Researcher: The target is an RsaL-like HTH domain-containing protein from Rhodocyclales: MARKGRAKVCKAITDPQTYRQATGLNQSAFWAPLGVTQSGGSRYESTGRAIPTPVALLLVLRDQGIINDEILEEARRTVDASRG

The starting antibody Fv is: VH: DVQLQESGPSLVKPSQTLSLTCSVTGDSVTSGHWSWIRKFPGNRLEYMGYVLSSGRPSYNPSLKSRISITRDTSKNQYYLDLNSVTTEDTATYYCANIYLGYWGQGTLVTVSA VL: DIVLTQSPATLSVTPGNSVSLSCRASQSVGSGVHWYQQKSHESPRLLIKAASILESGIPSRFSGSGSGTDFTLSINSVETEDFGMYFCQQSRKSNLTFGGGTKLEIK

In silico complex, binder last:
């Protein structure tokens, strides 16, 4: 719930299931670019589990269009290469 | 401050390759994603593609068979090559870093026999 | 591709009055819509990013709102320098797309 006079909330964090469903993507397609497994994504969509700050930051940046799944895929290539 | 400047020919004949250069100052071409965008007569804007920070390109699928975007990190420049042009490619071409809001001044390229 | 539909195509306004410009996306783009102004013979100028974040150096009479599929650019008390073209642009999906534009002109 967004209240007048406070910072906007990101719906991808507060209600990830509804947000994802509006995109038309299944759990694997929505969460995998963020480095989250389908089962991990399912748990974030369930009540009671907080989304870790690193994942939440990526959700905000993707929601804002600062990054997208193509950019995330390129970043993953660098992550994989850095870990050898 | 970041500045982008397009250079290249203003007139290209049909079936030729349109080649443009974007010179970047105030930031590195390896930092972020650097794009080409064109504006047709009638004010329609079209995203053409960008070069990713890795050096790999990403293209508008409608142009994928004809477009190449490359860079030269030593000159801090990136380039557009558009093959097999037709009169429908007549447009003002911009280089840009869209997320940062930096655009070049634009260069009109006319494709005419 | 995500189609952005801007309305109206042309908006006539007397300086001092306020206006709202609409951008509708064919599918959800979250908050990943940005607004540009382009005057004759100039490059596009970023006004609003991520639907509602005012870009540095842009007058506070500009504001943006919306998320998902419906977005609005508002200009309170239009000034003479505000006339020109306005474009929305989405970057939530990798093939970036622009709206068709709204021409803001003097009434």
């Amino acid at each position: 719930m967004a209240r007048k006079g406070r910072a906007k909330v990101c719906k991808a964090i507060t209600d990830p299931q509804t947000y994802r469903q509006a995109t038309g993507l299944n759990q694997s397609a929505f969460w995998a670019p963020l480095g989250v497994t389908q089962s991990g994504g399912s748990r974030y969509e369930s009540t009671g589990r907080a989304i870790p700050t690193p994942v939440a930051l990526l959700l905000v940046l993707r929601d804002q269009g600062i990054i997208n799944d193509e950019i995330l895929e390129e970043a993953r290539r660098t992550v994989d290469a850095s870990r050898g | 401050d970041v500045q982008l400047q397009e250079s290249g020919p203003s007139l290209v004949k049909p079936s030729q390759t349109l080649s443009l250069t974007c010179s970047v100052t105030g930031d590195s071409v390896t930092s972020g994603h650097w794009s080409w965008i064109r504006k047709f007569p009638g004010n329609r804007l079209e995203y053409m593609g960008y070069v990713l920070s890795s050096g790999r390109p990403s293209y508008n699928p409608s142009l994928k068979s004809r477009i190449s975007i490359t860079r030269d990190t030593s000159k801090n420049q990136y380039y557009l090559d558009l093959n097999s042009v037709t009169t429908e490619d007549t447009a003002t071409y911009y280089c840009a870093n869209i997320y940062l809001g930096y655009w070049g001044q634009g260069t009109l390229v006319t494709v005419s026999a | 591709d995500i189609v952005l539909t801007q309305s109206p195509a042309t908006l006539s306004v007397t300086p001092g009055n306020s206006v709202s410009l609409s951008c509708r996306a064919s599918q959800s783009v979250g908050s990943g819509v940005h607004w540009y102004q382009q005057k004759s013979h100039e490059s596009p100028r970023l006004l609003i990013k991520a639907a509602s974040i005012l870009e540095s150096g842009i007058p506070s009479r500009f504001s943006g709102s919306g998320s998902g599929t419906d977005f609005t650019l508002s200009i309170n008390s239009v000034e003479t320098e505000d006339f020109g073209m306005y474009f929305c642009q989405q970057s939530r999906k990798s093939n970036l797309t622009f709206g068709g534009g709204t021409k803001l002109e003097i009434k």

Where does it sit?

Modeller: Numbering sequentially along each chain, the heavy chain meets target E70, I71 and E74 on a helix. The light chain covers target R62 to G65, where a helix runs into a loop, and reaches A22. All structures and binding outcomes here are computed, not measured.

Researcher: Take light G to T at position 32 and light S to H at 91. Is that variant a poorer binder?

Modeller: Yes, it is predicted to be far poorer. Light G32 hydrogen-bonds backbone to backbone with target D63, and light S91 bonds to the backbone of target G65. The variant has no reliable placement, perhaps because larger side chains crowd this close approach.

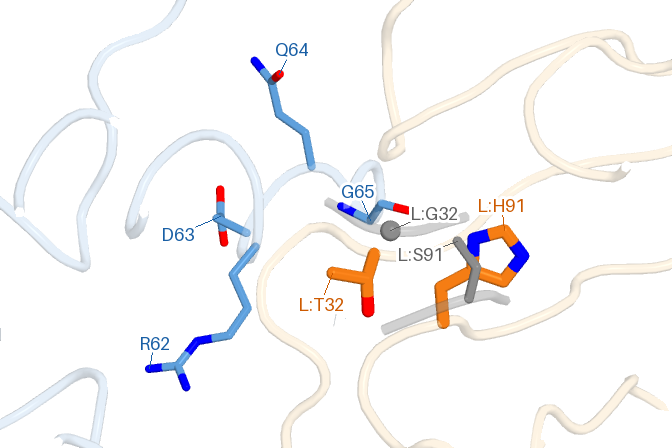
Light G to T at 32 and S to H at 91 near target R62 to G65, with old side chains gray, new ones orange and target residues blue. Each close-up shows one of several predicted models, with close polar atoms joined by dashes; the description keeps to bonds found in a majority of the models.

Researcher: Does light A to L at position 50 make the association less stable?

Modeller: Yes, much less stable in the prediction. The alanine, in CDR-L2, rests against target Q64. With leucine the complex cannot be placed confidently, which suggests little spare room there.

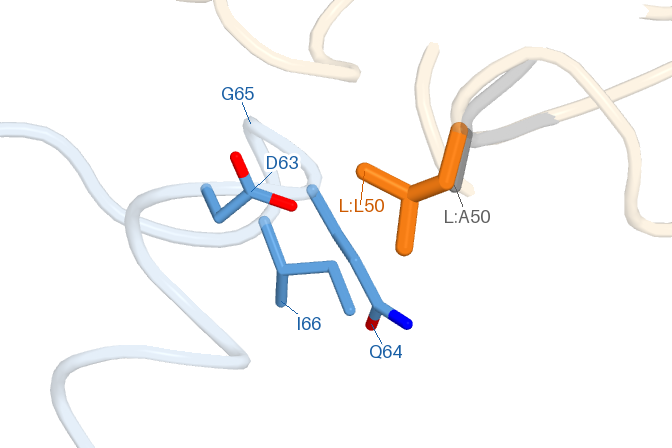
Light A to L at 50, laid onto the parent's pose, near target D63 to I66.

Researcher: With heavy Y to W at position 50 and light S to D at 91, is binding tighter or looser?

Modeller: Far looser, as modelled. Tryptophan keeps the tyrosine's hydrogen bond to target E70 and adds contact with E70 and I71. Aspartate still touches target G65 but loses the serine's bond to its backbone. A carboxylate cannot donate a hydrogen bond, which may be the cost, though the swaps are not separated.

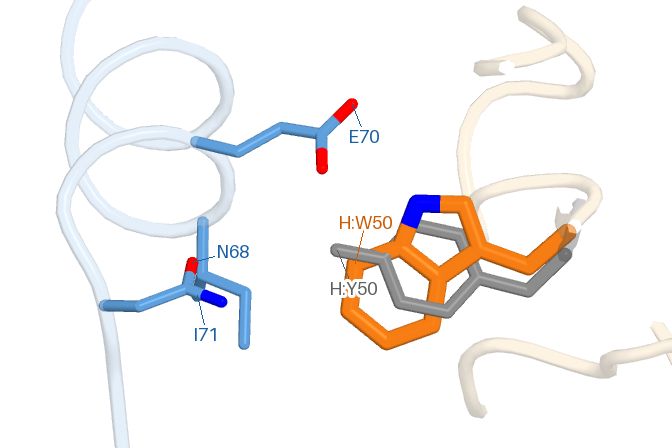
Heavy Y to W at 50 beside target N68, E70 and I71.

Researcher: Before I order light R to F at position 92, does it hurt binding?

Modeller: No, it is predicted to help. The arginine, in CDR-L3, lies against target R62, positive beside positive. Phenylalanine keeps that contact and also reaches target T23 and D63, so it probably trades repulsion for broader packing. This becomes the parent sequence.

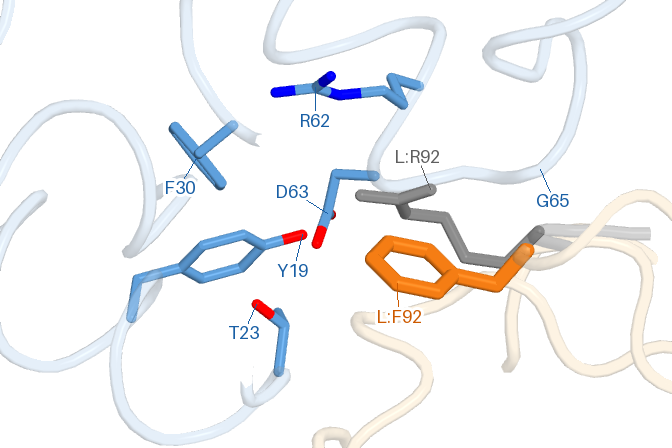
Light R to F at 92 among target Y19, T23, F30, R62, D63 and G65.

Researcher: Up, down or flat after heavy Y to K at position 50, light G to L at 32 and light F to I at 92?

Modeller: Predicted binding goes far down. In the parent, heavy Y50 only grazes the target, but light G32 bonds to target D63 and light F92 supplies an aromatic face. No dependable pose emerges, so I cannot assign blame.

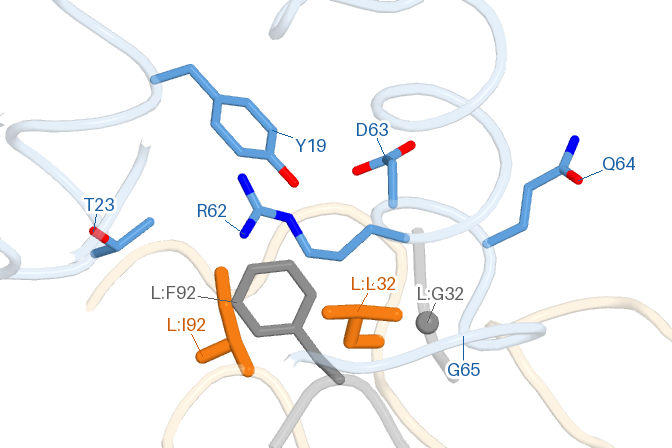
Light F to I at 92 and G to L at 32 near target Y19, T23 and R62 to G65.

Researcher: Do heavy R to L at position 56, light A to V at 50 and light S to L at 91 give a poorer binder?

Modeller: Yes, a far poorer one by prediction. Leucine cannot replace heavy R56's salt bridge to target E74, and both light swaps add bulk beside target Q64 and G65. Any could matter, and the variant's position is unresolved.

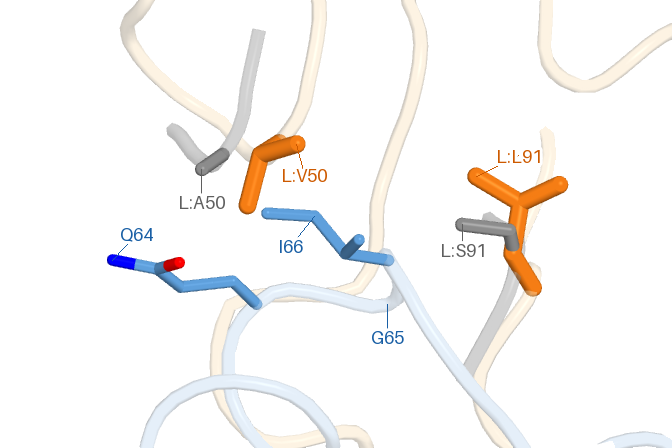
Light S to L at 91 and A to V at 50 beside target Q64, G65 and I66.

Researcher: Do heavy G to H at position 32 and light K to R at 93 destabilize the association?

Modeller: No, the modelled association becomes more stable. The lysine just brushes target L25, whereas arginine lies against it and hydrogen-bonds to the backbone of target T23. Light S28 gains a backbone bond to target A22, and light F92 reaches target Y19. Heavy 32 makes no lasting contact either way, so arginine is the likelier cause, though it is not tested alone. Both swaps join the parent sequence.

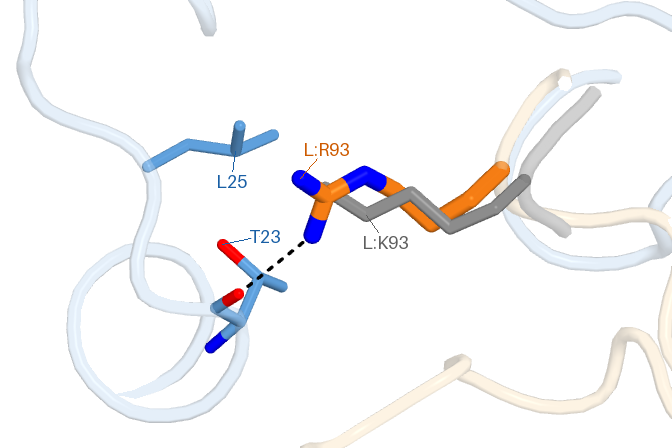
Light K to R at 93 beside target T23 and L25.

Researcher: Tighter or looser with heavy H to S at position 33, heavy Y to N at 50 and light E to Q at 55?

Modeller: Tighter, the prediction says. Heavy 33 gives up its contact with target I71, but asparagine hydrogen-bonds to target E70, which the tyrosine only skims. Light 55 stays off the interface. Light S91 and S94 gain backbone bonds to target N68 and D69 respectively. Smaller side chains may let the chains settle closer, but credit belongs to the set, which carries forward.

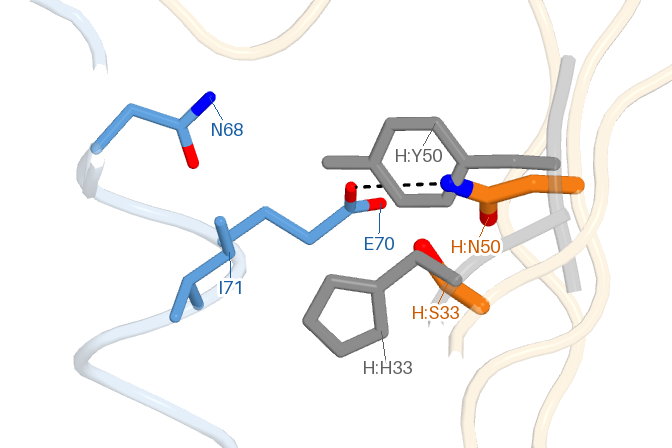
Heavy Y to N at 50 and H to S at 33 near target N68, E70 and I71.

Researcher: Would ordering light A to M at position 50 cost me binding?

Modeller: Yes, predicted binding suffers badly. Methionine extends the alanine's contact with target Q64 to I66, but light S31's contacts with target D63 are rearranged and partly lost, and light F92 leaves target Y19. As with leucine, bulk here seems to disturb the fit.

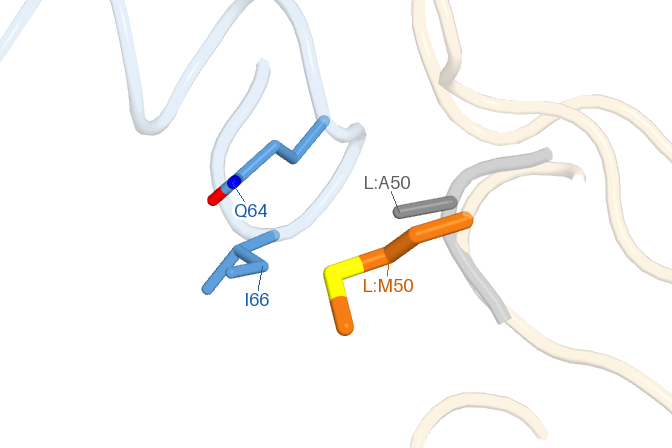
Light A to M at 50 beside target Q64 and I66.

Researcher: Which way does binding go with heavy R to D at position 56, heavy Y to N at 99 and light G to R at 30?

Modeller: Far down, as computed. Aspartate replaces the salt-bridge partner of target E74 with a like charge. Heavy 99 loses the tyrosine that bonds to target N68 and covers I71, and light 30 grows near target Y19 and D63. With no trustworthy pose, these remain possible causes.

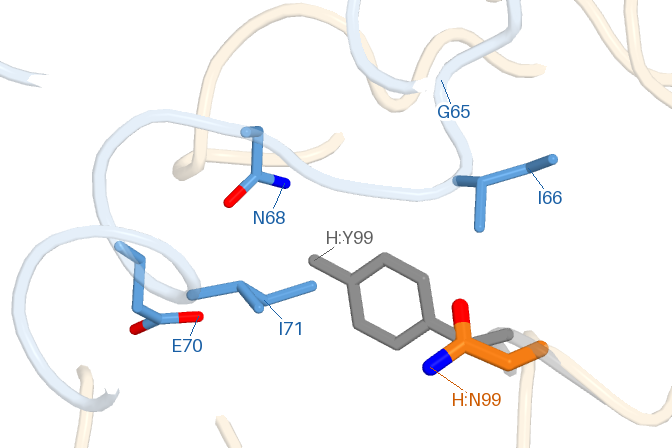
Heavy Y to N at 99, laid onto the parent's pose, near target G65, I66, N68, E70 and I71.

Researcher: Is the binder poorer with light S to V at position 31, S to R at 91 and F to L at 92?

Modeller: Yes, it is expected to be much poorer. Valine lacks the hydroxyl with which light S31 bonds to target K8 and D63, arginine may crowd target G65, and leucine removes the ring at light 92. The variant finds no convincing placement.

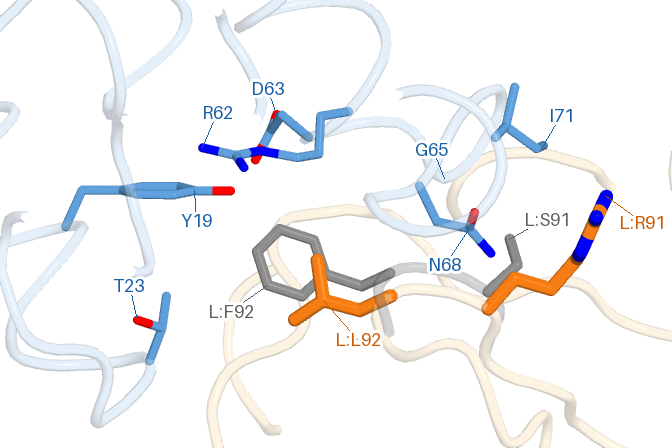
Light F to L at 92 and S to R at 91 among target Y19, T23, R62, D63, G65, N68 and I71.

Researcher: Is the association less stable with heavy S to T at position 58 and light S to L at 94?

Modeller: No, predicted stability is about the same. Threonine keeps the hydrogen bond to target E70. Leucine trades the serine's bonds to target D69 for packing against D69 and E70, while heavy Y99 gains a bond to E70. These may cancel, and the parent sequence stays.

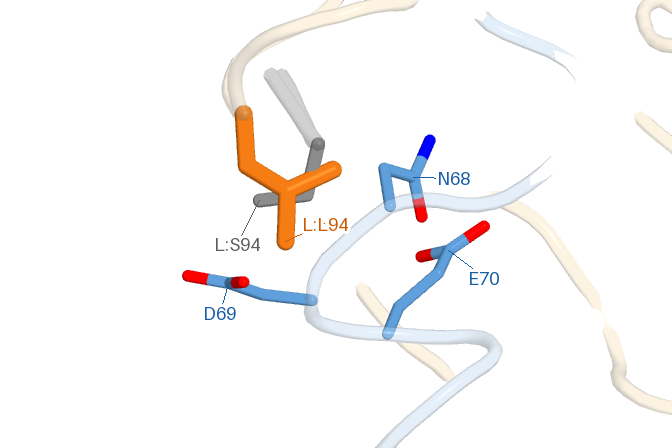
Light S to L at 94 beside target N68, D69 and E70.

Researcher: Light F to T at position 92 and light S to P at 94: tighter or looser?

Modeller: Looser in the model. Threonine makes only glancing contacts where the ring spans target Y19, T23, R62 and D63. Proline touches target N68 and E70 but loses the bonds to D69. Since the previous step tolerates losing those bonds, the missing ring is the stronger suspect.

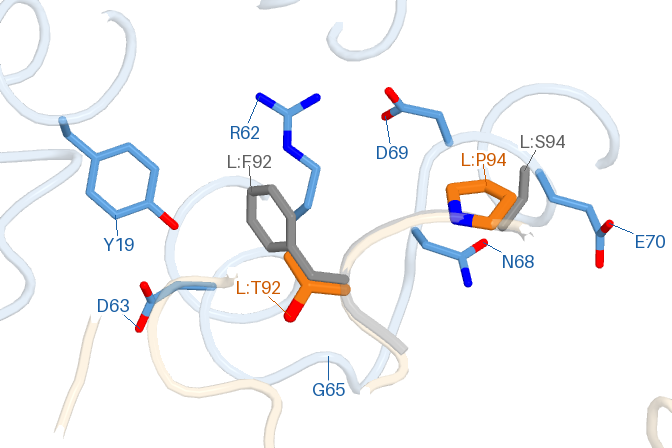
Light F to T at 92 and S to P at 94 near target Y19, R62, D63, G65 and N68 to E70.

Researcher: Before I order heavy L to W at position 52, heavy R to S at 56 and light G to T at 30, do they hurt?

Modeller: Yes, predicted binding suffers greatly. Tryptophan adds target I71 to the leucine's contacts, and threonine bonds to the backbone of target D63. But the salt bridge to target E74 disappears, as do heavy N50's bond to E70 and a light S31 backbone bond to D63. Those losses apparently outweigh the gains.

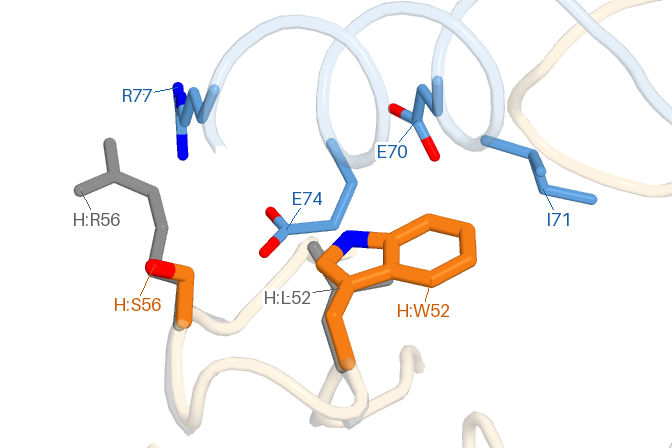
Heavy L to W at 52 and R to S at 56 beside target E70, I71, E74 and R77.

Researcher: Up, down or flat for heavy N to A at position 50, light S to Y at 91 and light F to A at 92?

Modeller: Sharply down, by prediction. The alanines remove a hydrogen-bond donor to target E70 and the ring against target R62, while tyrosine adds bulk at target G65. The pose is too uncertain to separate their effects.

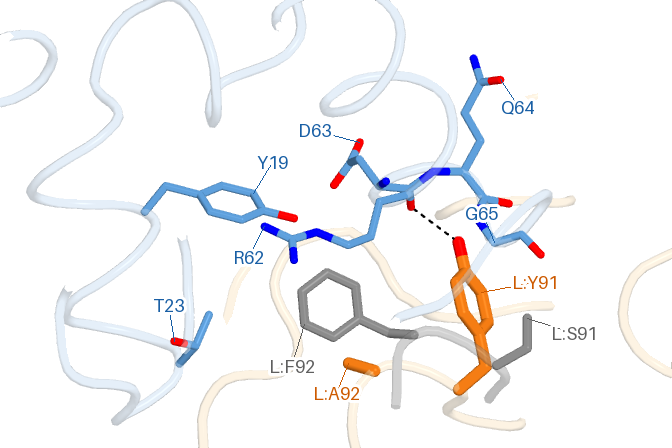
Light F to A at 92 and S to Y at 91 near target Y19, T23 and R62 to G65.

Researcher: Which design is best overall?

Modeller: The parent sequence with heavy H32, S33 and N50 and light Q55, F92 and R93. It is predicted to bind far better than the start, with a confidently placed interface: VH: DVQLQESGPSLVKPSQTLSLTCSVTGDSVTSHSWSWIRKFPGNRLEYMGNVLSSGRPSYNPSLKSRISITRDTSKNQYYLDLNSVTTEDTATYYCANIYLGYWGQGTLVTVSA VL: DIVLTQSPATLSVTPGNSVSLSCRASQSVGSGVHWYQQKSHESPRLLIKAASILQSGIPSRFSGSGSGTDFTLSINSVETEDFGMYFCQQSFRSNLTFGGGTKLEIK

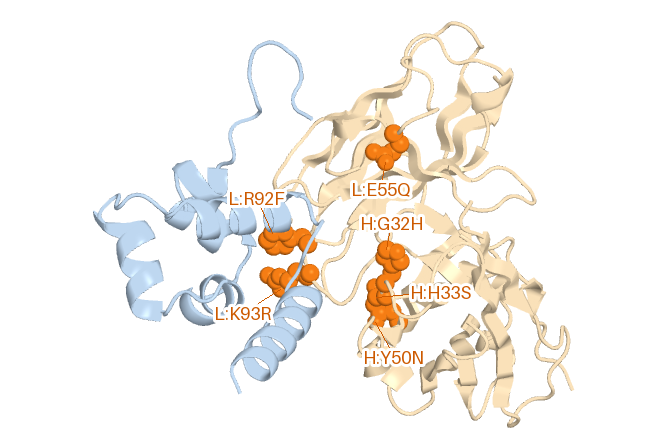
The final complex, target pale blue and binder pale orange, with side chains that differ from the start as orange spheres.

Researcher: What does this target want from a binder?

Modeller: The predictions favor small residues along target D63 to G65: light S31, G32, A50 and S91. They favor an aromatic ring at light 92 against target Y19, T23, R62 and D63, with light R93 reaching T23 and L25. The acidic helix suits hydrogen-bond donors, with heavy N50 and S58 at target E70 and heavy S54 and R56 at E74, while heavy L52 and Y99 supply packing. Heavy 58 and light 94 appear to allow some variation.

The clearest things to avoid are bulk at light 50 and arginine at light 92, beside target R62. Replacing light G32, light S91 or heavy R56 also looks risky, though that evidence comes only from combined swaps.